# A nanobody interface on a DUF1858 domain-containing protein

The surface that the nanobody covers on the DUF1858 domain-containing protein of Veillonella montpellierensis is largely helical, with tyrosines and aliphatic side chains lying beside a row of acidic residues. No binding measurements enter this account, and every structure and outcome is a prediction.

Target sequence: MKIRKDMPLVEALAVSPVIPEILVNYGMLCLFCNATEGVSVLEACKGHGMTESYVDDMIEDINDYLANITPEELENARDSIYASFNTYHGRM

Starting nanobody: QVQLVESGGGLVQAGGSLRLSCAASGSSARMPIVGWYRQAPGKQRELVAAITLLGRTKYADSVKGRFTLSRDNAKNTVYLQMNSLKPEDTAVYYCNVETLRDYWGQGTQVTVSS

In silico complex, binder last:
């Protein structure tokens, strides 16, 4: 399973339950604010001030993670991402 | 709102090791992509290593195999383990969060004596 920067954002969000949390931690603070059908991952990220090269790094990070994660690692990673996300919740 | 604190620098003999830390303070700091940079006197700041949110790393060729970058998301801290140090590694080391805003700490001096 992979995501692409030209993919519709809503499609990318459905690829895995961990993707919304990862995108928020990368700086997409309002995934669903004024979301429109057909907005690509890249377009949404640029709307948050991300450069295309930053988005490329993010996509590689996500796809490498999704390609190499085991069921056990997914459970541990969800706990770690969730814990980190909750720990930093107030900084938003 | 992100405040970065570099620490762990010092004077070390060639062949020695140091561990640098980069900690973000402020309760909600985000550190999705963190880079370590260094600047020797009279030279441009150069990227040494970078680590992503999910743990992917990149290293400058001059430090590959000698430096190891890691992160502890629970402590909101990134570590640069520097082994087999050389006099040419002497510089002020800075960490930076690659986000919408540049955040620079005061840096930490690393001095490697021959």
């Amino acid at each position: 399973m992979k995501i692409r920067k030209d993919m519709p954002l809503v499609e990318a969000l459905a690829v895995s339950p961990v993707i919304p949390e990862i995108l928020v931690n990368y700086g997409m603070l309002c995934l669903f604010c004024n979301a429109t059908e057909g907005v690509s991952v890249l377009e949404a990220c640029k709307g948050h001030g991300m450069t295309e090269s930053y988005v490329d790094d993010m996509i590689e990070d996500i796809n490498d993670y999704l390609a190499n994660i085991t069921p056990e690692e997914l459970e541990n990673a969800r706990d770690s991402i969730y814990a980190s996300f909750n720990t930093y919740h107030g900084r938003m | 709102q992100v405040q970065l604190v570099e620490s762990g620098g010092g004077l070390v003999q060639a062949g020695g090791s140091l561990r640098l830390s980069c900690a973000a303070s402020g309760s909600s700091a985000r550190m999705p992509i963190v880079g370590w940079y260094r600047q020797a006197p009279g030279k441009q700041r150069e990227l040494v290593a970078a680590i992503t949110l999910l743990g992917r790393t990149k290293y400058a060729d001059s430090v590959k195999g000698r430096f190891t970058l890691s992160r502890d998301n629970a402590k909101n801290t990134v570590y640069l383990q520097m082994n087999s140090l050389k006099p040419e590694d002497t510089a002020v080391y800075y960490c930076n969060v690659e986000t919408l805003r540049d955040y620079w700490g005061q840096g930490t001096q690393v001095t490697v004596s021959s």

Numbering runs sequentially along each chain, with no antibody scheme. All mutations are in the binder, and each mutant is made from and compared with the parent, the best design up to that point.

## CDR1 and CDR2 on the helical face

In the starting design, CDR1 lies against target Tyr26, Leu29 and Tyr54. CDR2 touches target Ile22, Asn25, Tyr26, Ile62 and Tyr65 and forms polar bonds with Asp57, Glu60 and Asp61.

The mutant combining p.Ser28Arg, p.Ile33Val and p.Leu54Tyr is inferior by the score. Binder Val33 retains the contacts with target Tyr26 and Tyr54, while binder Arg28 finds no lasting partner. The tyrosine replacing binder Leu54 still meets target Ile22, Asp61 and Tyr65, but loses Ile62, and the pose shifts. Its flat ring may fit less well than leucine's forked tip.

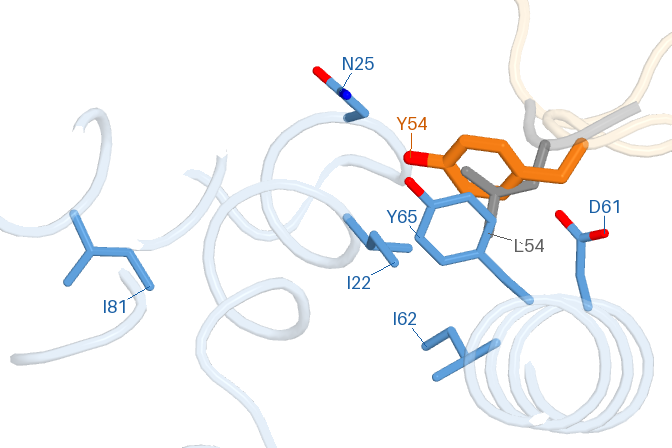
Binder p.Leu54Tyr near target Ile22, Asp61, Ile62 and Tyr65, with the old side chain gray, the new one orange and target residues blue. Here and below, any dashes link polar atoms that lie close in one sampled model; the text follows the consensus of the predictions, so the two can differ.

Together, p.Pro32Tyr and p.Ile33Met give a far inferior score. Both original residues rest on target Tyr26, and binder Ile33 also reaches target Tyr54. The mutant cannot be placed reliably, so its contacts are unknown, but trading a rigid proline for a bulky ring could disturb CDR1.

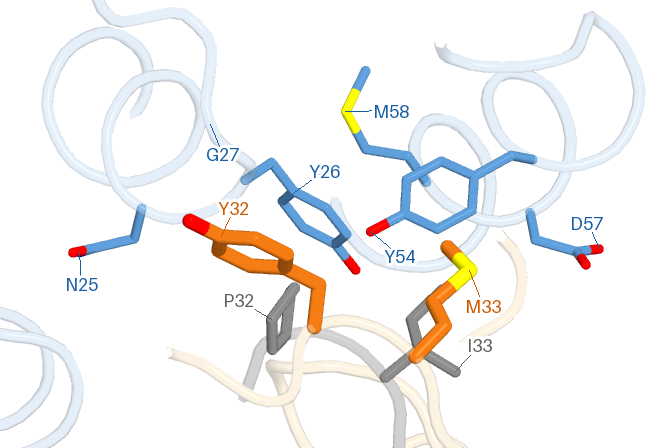
Binder p.Ile33Met and p.Pro32Tyr beside target Tyr26 and Tyr54.

With p.Leu53Val, p.Gly55Glu and p.Glu98Leu, the score is far inferior to the parent's. No dependable pose emerges. Valine shortens the binder side chain that lies on target Asn25 and Tyr26, and binder Glu55 puts a negative charge where glycine grazes target Asp61. These changes may outweigh any relief from removing binder Glu98, a like charge near target Asp57.

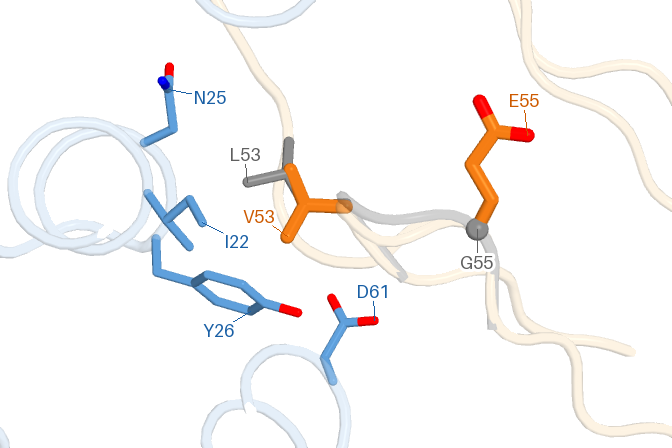
Binder p.Leu53Val and p.Gly55Glu overlaid on the parent's pose, near target Asn25, Tyr26 and Asp61.

The combination of p.Ser28Gly, p.Leu54Ser and p.Leu100Ala proves far inferior by the score. Its placement is uncertain. In the parent, binder Ser28 and Leu100 have little or no contact, whereas Leu54 nestles among target Ile22, Ile62 and Tyr65. A small polar serine probably leaves that hydrophobic patch uncovered.

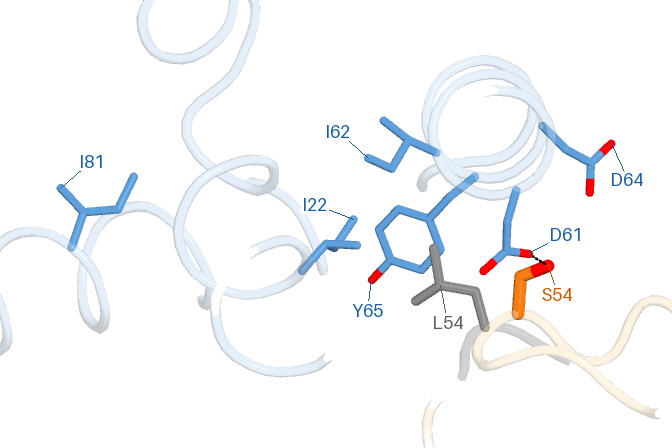
Binder p.Leu54Ser with target Ile22, Asp61, Ile62 and Tyr65.

Pairing p.Ile33Pro with p.Thr52Lys makes the design far inferior by the score. The model settles on no trustworthy pose. Lysine might seem suited to target Asp61, but it replaces a threonine already hydrogen-bonded there. Proline, for its part, removes a backbone NH and may distort the binder beside target Tyr26 and Tyr54.

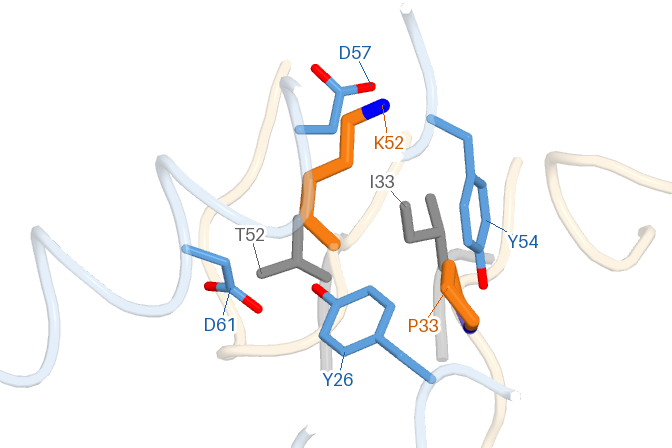
Binder p.Ile33Pro and p.Thr52Lys laid onto the parent's pose, near target Tyr26, Tyr54 and Asp61.

For p.Ser28Asn with p.Arg56Thr, the score is far inferior. The binding arrangement is unresolved. Binder Ser28 only brushes target Tyr88, but binder Arg56 lies along target Glu60 and Asp61 and forms a salt bridge with Glu60. Threonine has neither the reach nor the charge for that role, which is the likelier cause.

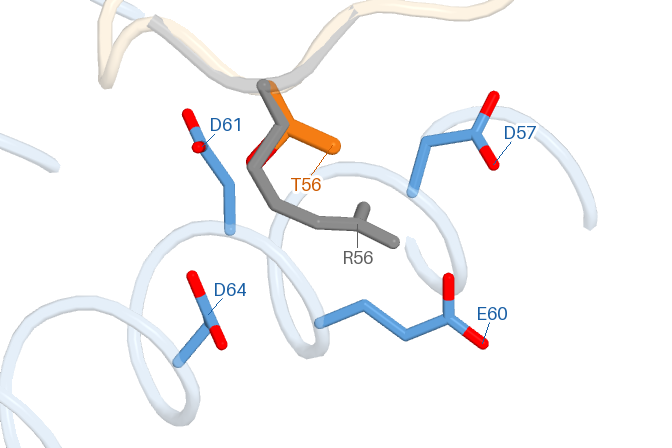
Binder p.Arg56Thr superimposed on the parent's pose, beside target Glu60 and Asp61.

## The CDR3 edge and the hydrophobic patch

The mutant carrying p.Ile51Leu and p.Leu100Ala is superior by the score and becomes the parent. Binder position 51 has no persistent contact before or after. Binder Ala100 lightly touches target His48, Gly49, Met50 and Tyr54, where leucine had no stable partner, so a smaller residue may let CDR3 approach. The backbone of binder Leu53 gains a hydrogen bond to target Asp61, although binder Lys58 loses its salt bridge with target Asp57. Alanine's success here suggests that the earlier p.Leu100Ala mutant suffered from its other mutations.

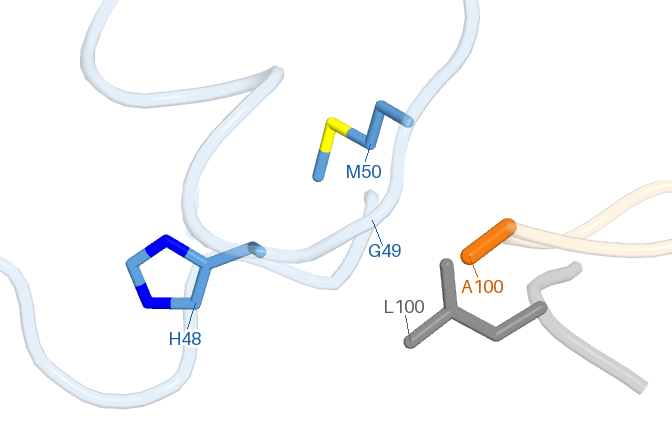
Binder p.Leu100Ala next to target His48, Gly49 and Met50.

Introducing p.Leu53Ile and p.Thr99Ala yields a design inferior by the score. Binder Ala99 grazes target Tyr54 as threonine does, and binder Ile53 stays on target Asn25 and Tyr26. However, the backbones of binder residues 53 and 54 lose their hydrogen bonds to target Asp61. Isoleucine branches closer to the main chain than leucine and may sit less comfortably in this loop.

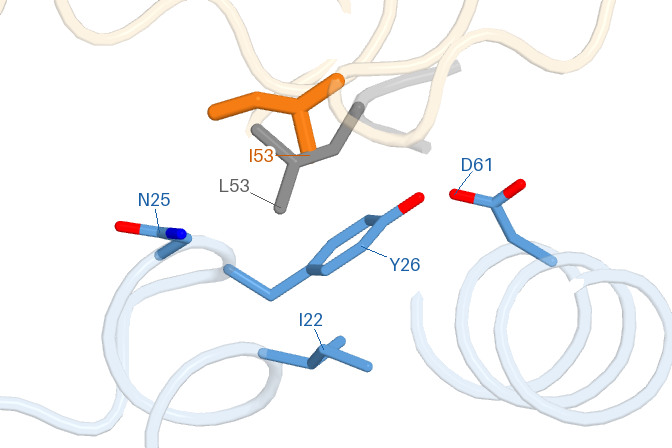
Binder p.Leu53Ile among target Ile22, Asn25, Tyr26 and Asp61.

When p.Leu54Val accompanies p.Ala100Ser, the result is far inferior by the score. Binder Ser100 settles against target Met50. Binder Val54 keeps the backbone bond to target Asp61 and the contact with Tyr65, but no longer reaches Ile22 or Ile62. Hydrophobicity without sufficient length appears inadequate here.

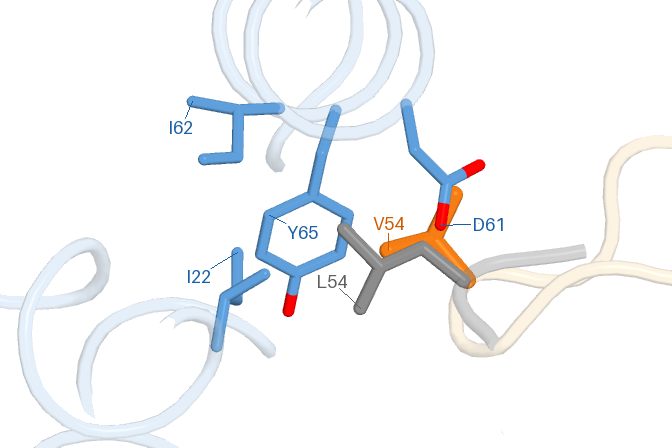
Binder p.Leu54Val facing target Ile22, Asp61, Ile62 and Tyr65.

With p.Arg30Lys and p.Ala100Pro, the design is superior by the score, and both mutations are carried forward. Binder Pro100 turns alanine's glancing contacts into packing against target Gly49, Met50 and Tyr54, plausibly because its compact ring adds nonpolar surface and stiffens CDR3. Binder Lys30 preserves arginine's hydrogen bond to target Asn25 and now leans on target Tyr82. The pose shifts, bringing binder Leu53 onto Tyr82 as well, and the backbones of binder Met31 and Arg71 bond to target Tyr82 and Thr87, respectively. The mutations' separate shares are unknown.

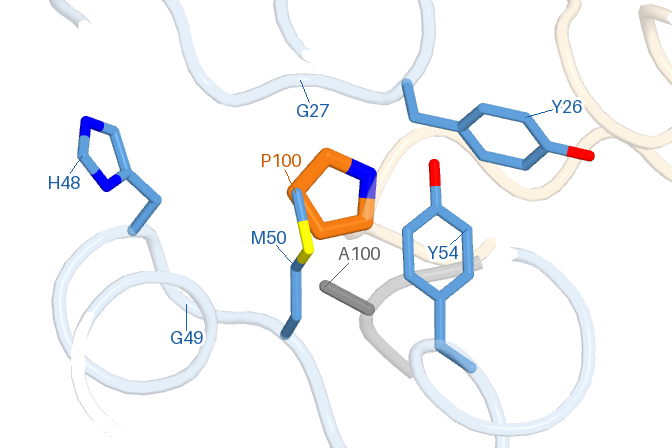
Binder p.Ala100Pro beside target Gly49, Met50 and Tyr54.

A mutant bearing p.Leu53Ile and p.Leu54Thr scores as far inferior. Binder Ile53 lacks leucine's contacts with target Ile22 and Tyr82 and its backbone bond to Asp61. Binder Thr54 hydrogen-bonds to target Asp61 but gives up Ile62 and Phe85. As the pose moves, binder Lys30 and Met31 also leave target Tyr82, suggesting that the adjacent leucines help position the rest of the interface.

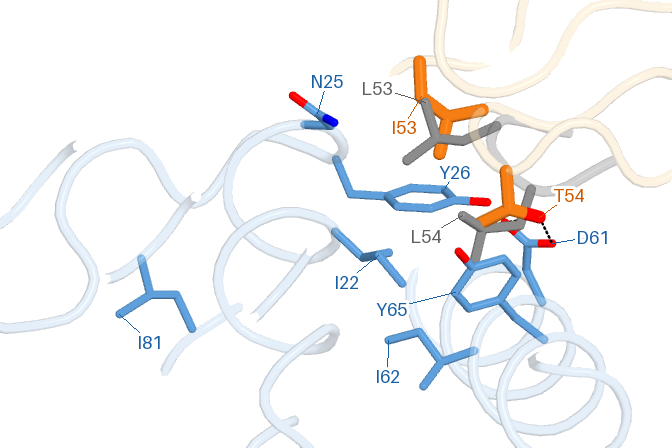
Binder p.Leu54Thr and p.Leu53Ile near target Ile22, Tyr26, Asp61, Ile62 and Tyr65.

## Around target Tyr26 and the acidic helix

Combining p.Ala29Asn, p.Ile33Lys and p.Thr52Trp gives a superior score, and this mutant takes over as parent. Binder Trp52 exchanges threonine's hydrogen bond to target Asp61 for a broad contact across Tyr26, Asp57 and Asp61. Binder Lys33 abandons isoleucine's contacts with target Tyr26 and Tyr54, and binder Asn29 merely skims target Leu29. Binder Arg56 gains a salt bridge with target Asp57 and a backbone bond to Asp61. Losses include the bond from binder Lys30 to target Asn25 and the contact of binder Leu53 with target Ile22. The indole may take over the covering of target Tyr26 from Ile33, though no mutant isolates its effect.

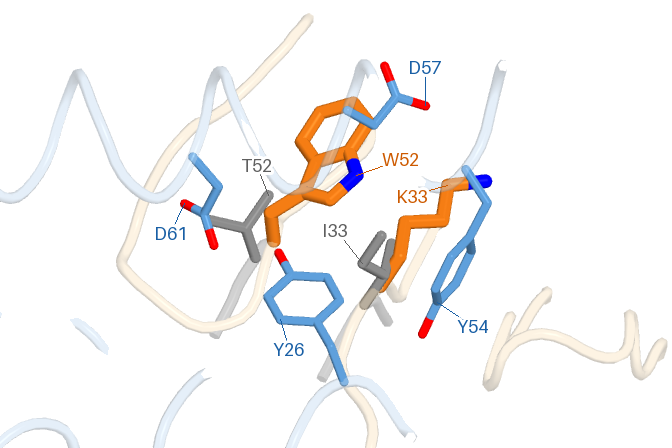
Binder p.Thr52Trp and p.Ile33Lys with target Tyr26, Tyr54, Asp57 and Asp61.

The pair p.Leu53Gly and p.Arg56Leu is far inferior by the score. No credible pose is obtained. Glycine removes the side chain lying on target Asn25, Tyr26 and Tyr82, and leucine cannot reproduce arginine's salt bridges with target Asp57 and Glu60. Either loss could account for the result.

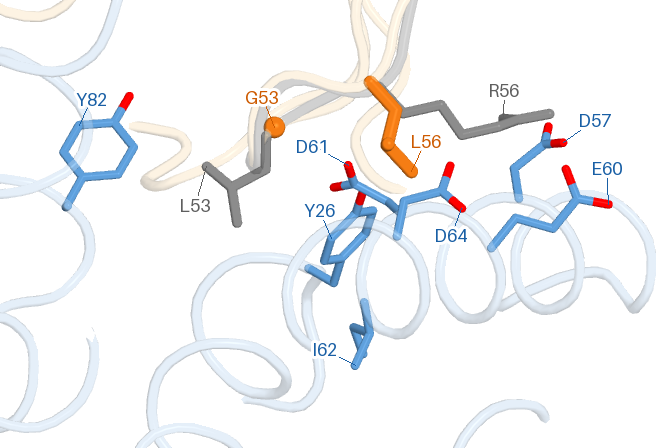
Binder p.Arg56Leu and p.Leu53Gly laid onto the parent's pose, near target Tyr26, Asp57, Glu60 and Tyr82.

Changing the parent by p.Trp52Leu, p.Leu54Asn and p.Pro100Ser leaves it far inferior by the score. Its position on the target is doubtful. Leucine offers target Tyr26 less surface than tryptophan, asparagine presents a polar amide to target Ile22 and Ile62, and serine removes the ring beside target Met50 and Tyr54. Each plausibly erodes nonpolar packing.

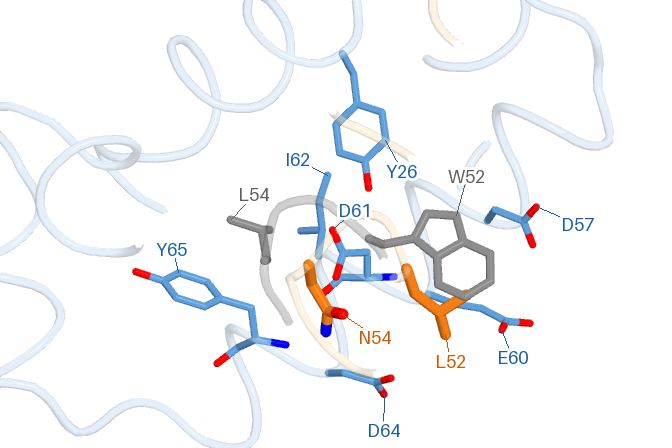
Binder p.Leu54Asn and p.Trp52Leu overlaid on the parent's pose, near target Tyr26, Asp61, Ile62 and Tyr65.

By the score, p.Lys30Val with p.Gly55Leu is inferior. Binder Val30 keeps target Tyr82 and adds Asn25, while binder Leu55 keeps the backbone bond to target Asp61 and adds Tyr65. These contacts do not explain the decline. The loop may prefer glycine's backbone freedom, or the positive charge of lysine may matter.

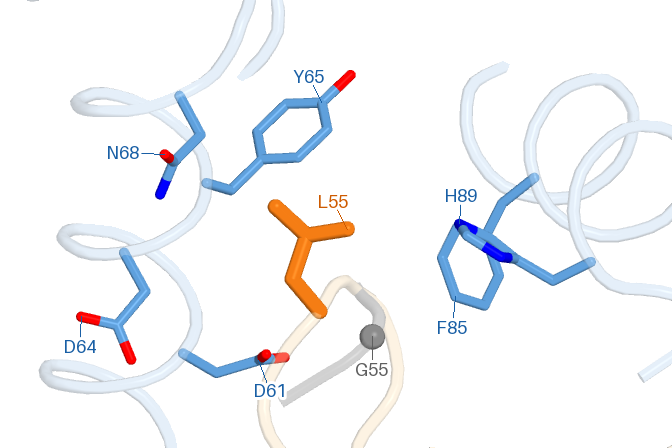
Binder p.Gly55Leu near target Asp61, Asp64 and Tyr65.

The mutations p.Leu53Ile and p.Pro100Phe produce a far inferior score. Yet binder Ile53 retains leucine's contacts, binder Phe100 adds target Gly27 to Met50 and Tyr54, and the backbones of binder Asn73 and Ala74 gain bonds to target Asn86. The contacts offer no explanation, although every mutant containing Ile53 has ranked below its parent.

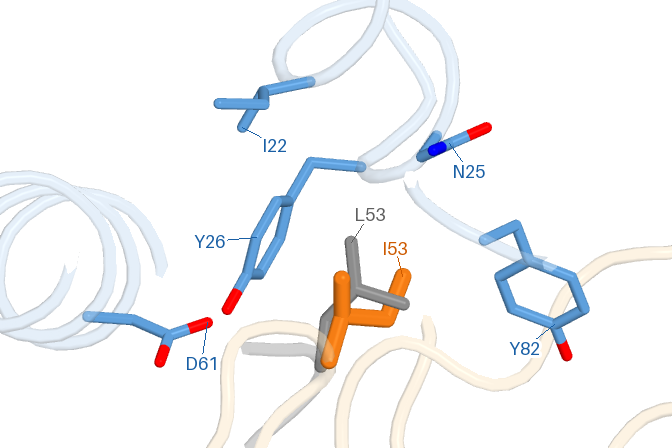
Binder p.Leu53Ile beside target Asn25, Tyr26, Asp61 and Tyr82.

With p.Leu54Arg and p.Glu98Tyr in place, the mutant is far inferior by the score. It has no well-defined pose. Tyrosine enlarges a binder residue that already rests on target Tyr54. Arginine brings a charge among target Ile22, Ile62 and Tyr65, where the cost of burying it may exceed any attraction to Asp61.

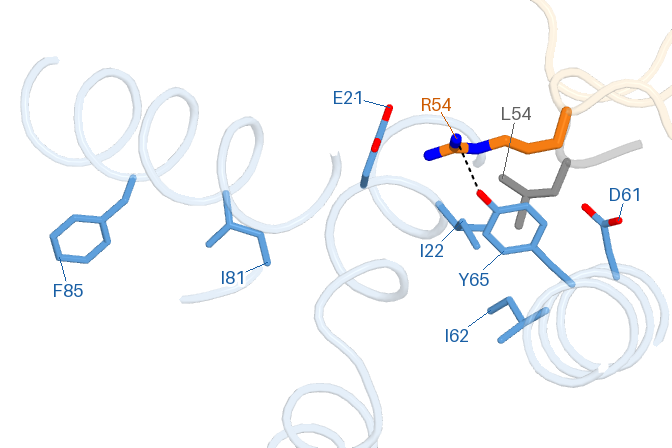
Binder p.Leu54Arg among target Ile22, Asp61, Ile62 and Tyr65.

The set p.Lys30Glu, p.Leu54Lys and p.Pro100Asp ranks as far inferior by the score. Binder Glu30 leaves target Tyr82 and only brushes Asn25, and binder Asp100 trades target Met50 and Tyr54 for a faint touch on Gly49. Binder Lys54 still meets target Ile22, Asp61 and Tyr65 but misses Ile62, and the pose shifts. These charges seem poorly matched to the largely nonpolar surfaces involved.

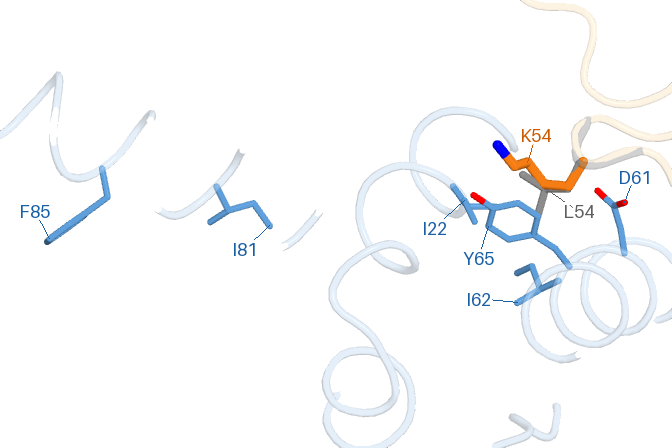
Binder p.Leu54Lys near target Ile22, Asp61, Ile62 and Tyr65.

## The assembled interface

The best design overall carries p.Ala29Asn, p.Arg30Lys, p.Ile33Lys, p.Ile51Leu, p.Thr52Trp and p.Leu100Pro. It is far superior to the start by the score, and its interface is predicted with confidence.

Final nanobody: QVQLVESGGGLVQAGGSLRLSCAASGSSNKMPKVGWYRQAPGKQRELVAALWLLGRTKYADSVKGRFTLSRDNAKNTVYLQMNSLKPEDTAVYYCNVETPRDYWGQGTQVTVSS

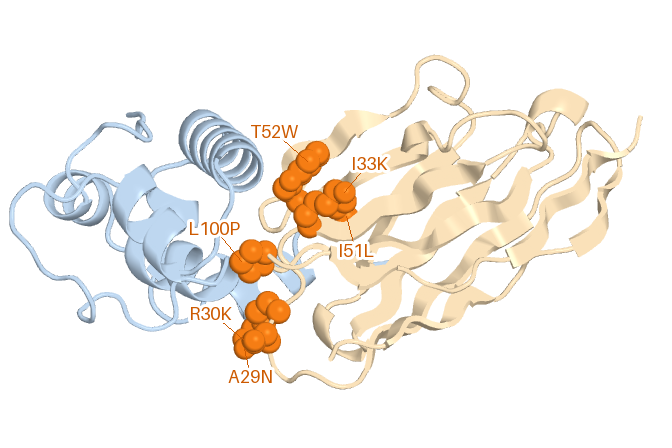
The whole final complex, with the target pale blue, the binder pale orange and side chains that differ from the start as orange spheres.

The predictions favor an interface carried by binder residues 52 to 56. Position 54 is best served by leucine, which reaches target Ile22, Ile62 and Tyr65; every replacement that could be placed loses Ile62. Leucine is also preferred at 53, against target Asn25, Tyr26 and Tyr82. A broad aromatic ring at 52 spans target Tyr26, Asp57 and Asp61. Glycine suits 55, and a long, positive arginine at 56 pairs with target Asp57 and Glu60. The backbone from binder residues 53 to 56 hydrogen-bonds to target Asp61.

At the margins, the predictions favor a compact nonpolar residue, preferably proline, at binder position 100 against target Met50 and Tyr54, with binder Lys30 on target Tyr82 and binder Pro32 on target Tyr26. They argue against shortened or β-branched residues at binder positions 53 and 54, polar, charged or aromatic residues at 54, loss of the charge at 56, and bulky or acidic residues at 100. Because the mutations were tested in combination, these preferences remain inferences, best supported by the recurring pattern at the CDR2 leucines.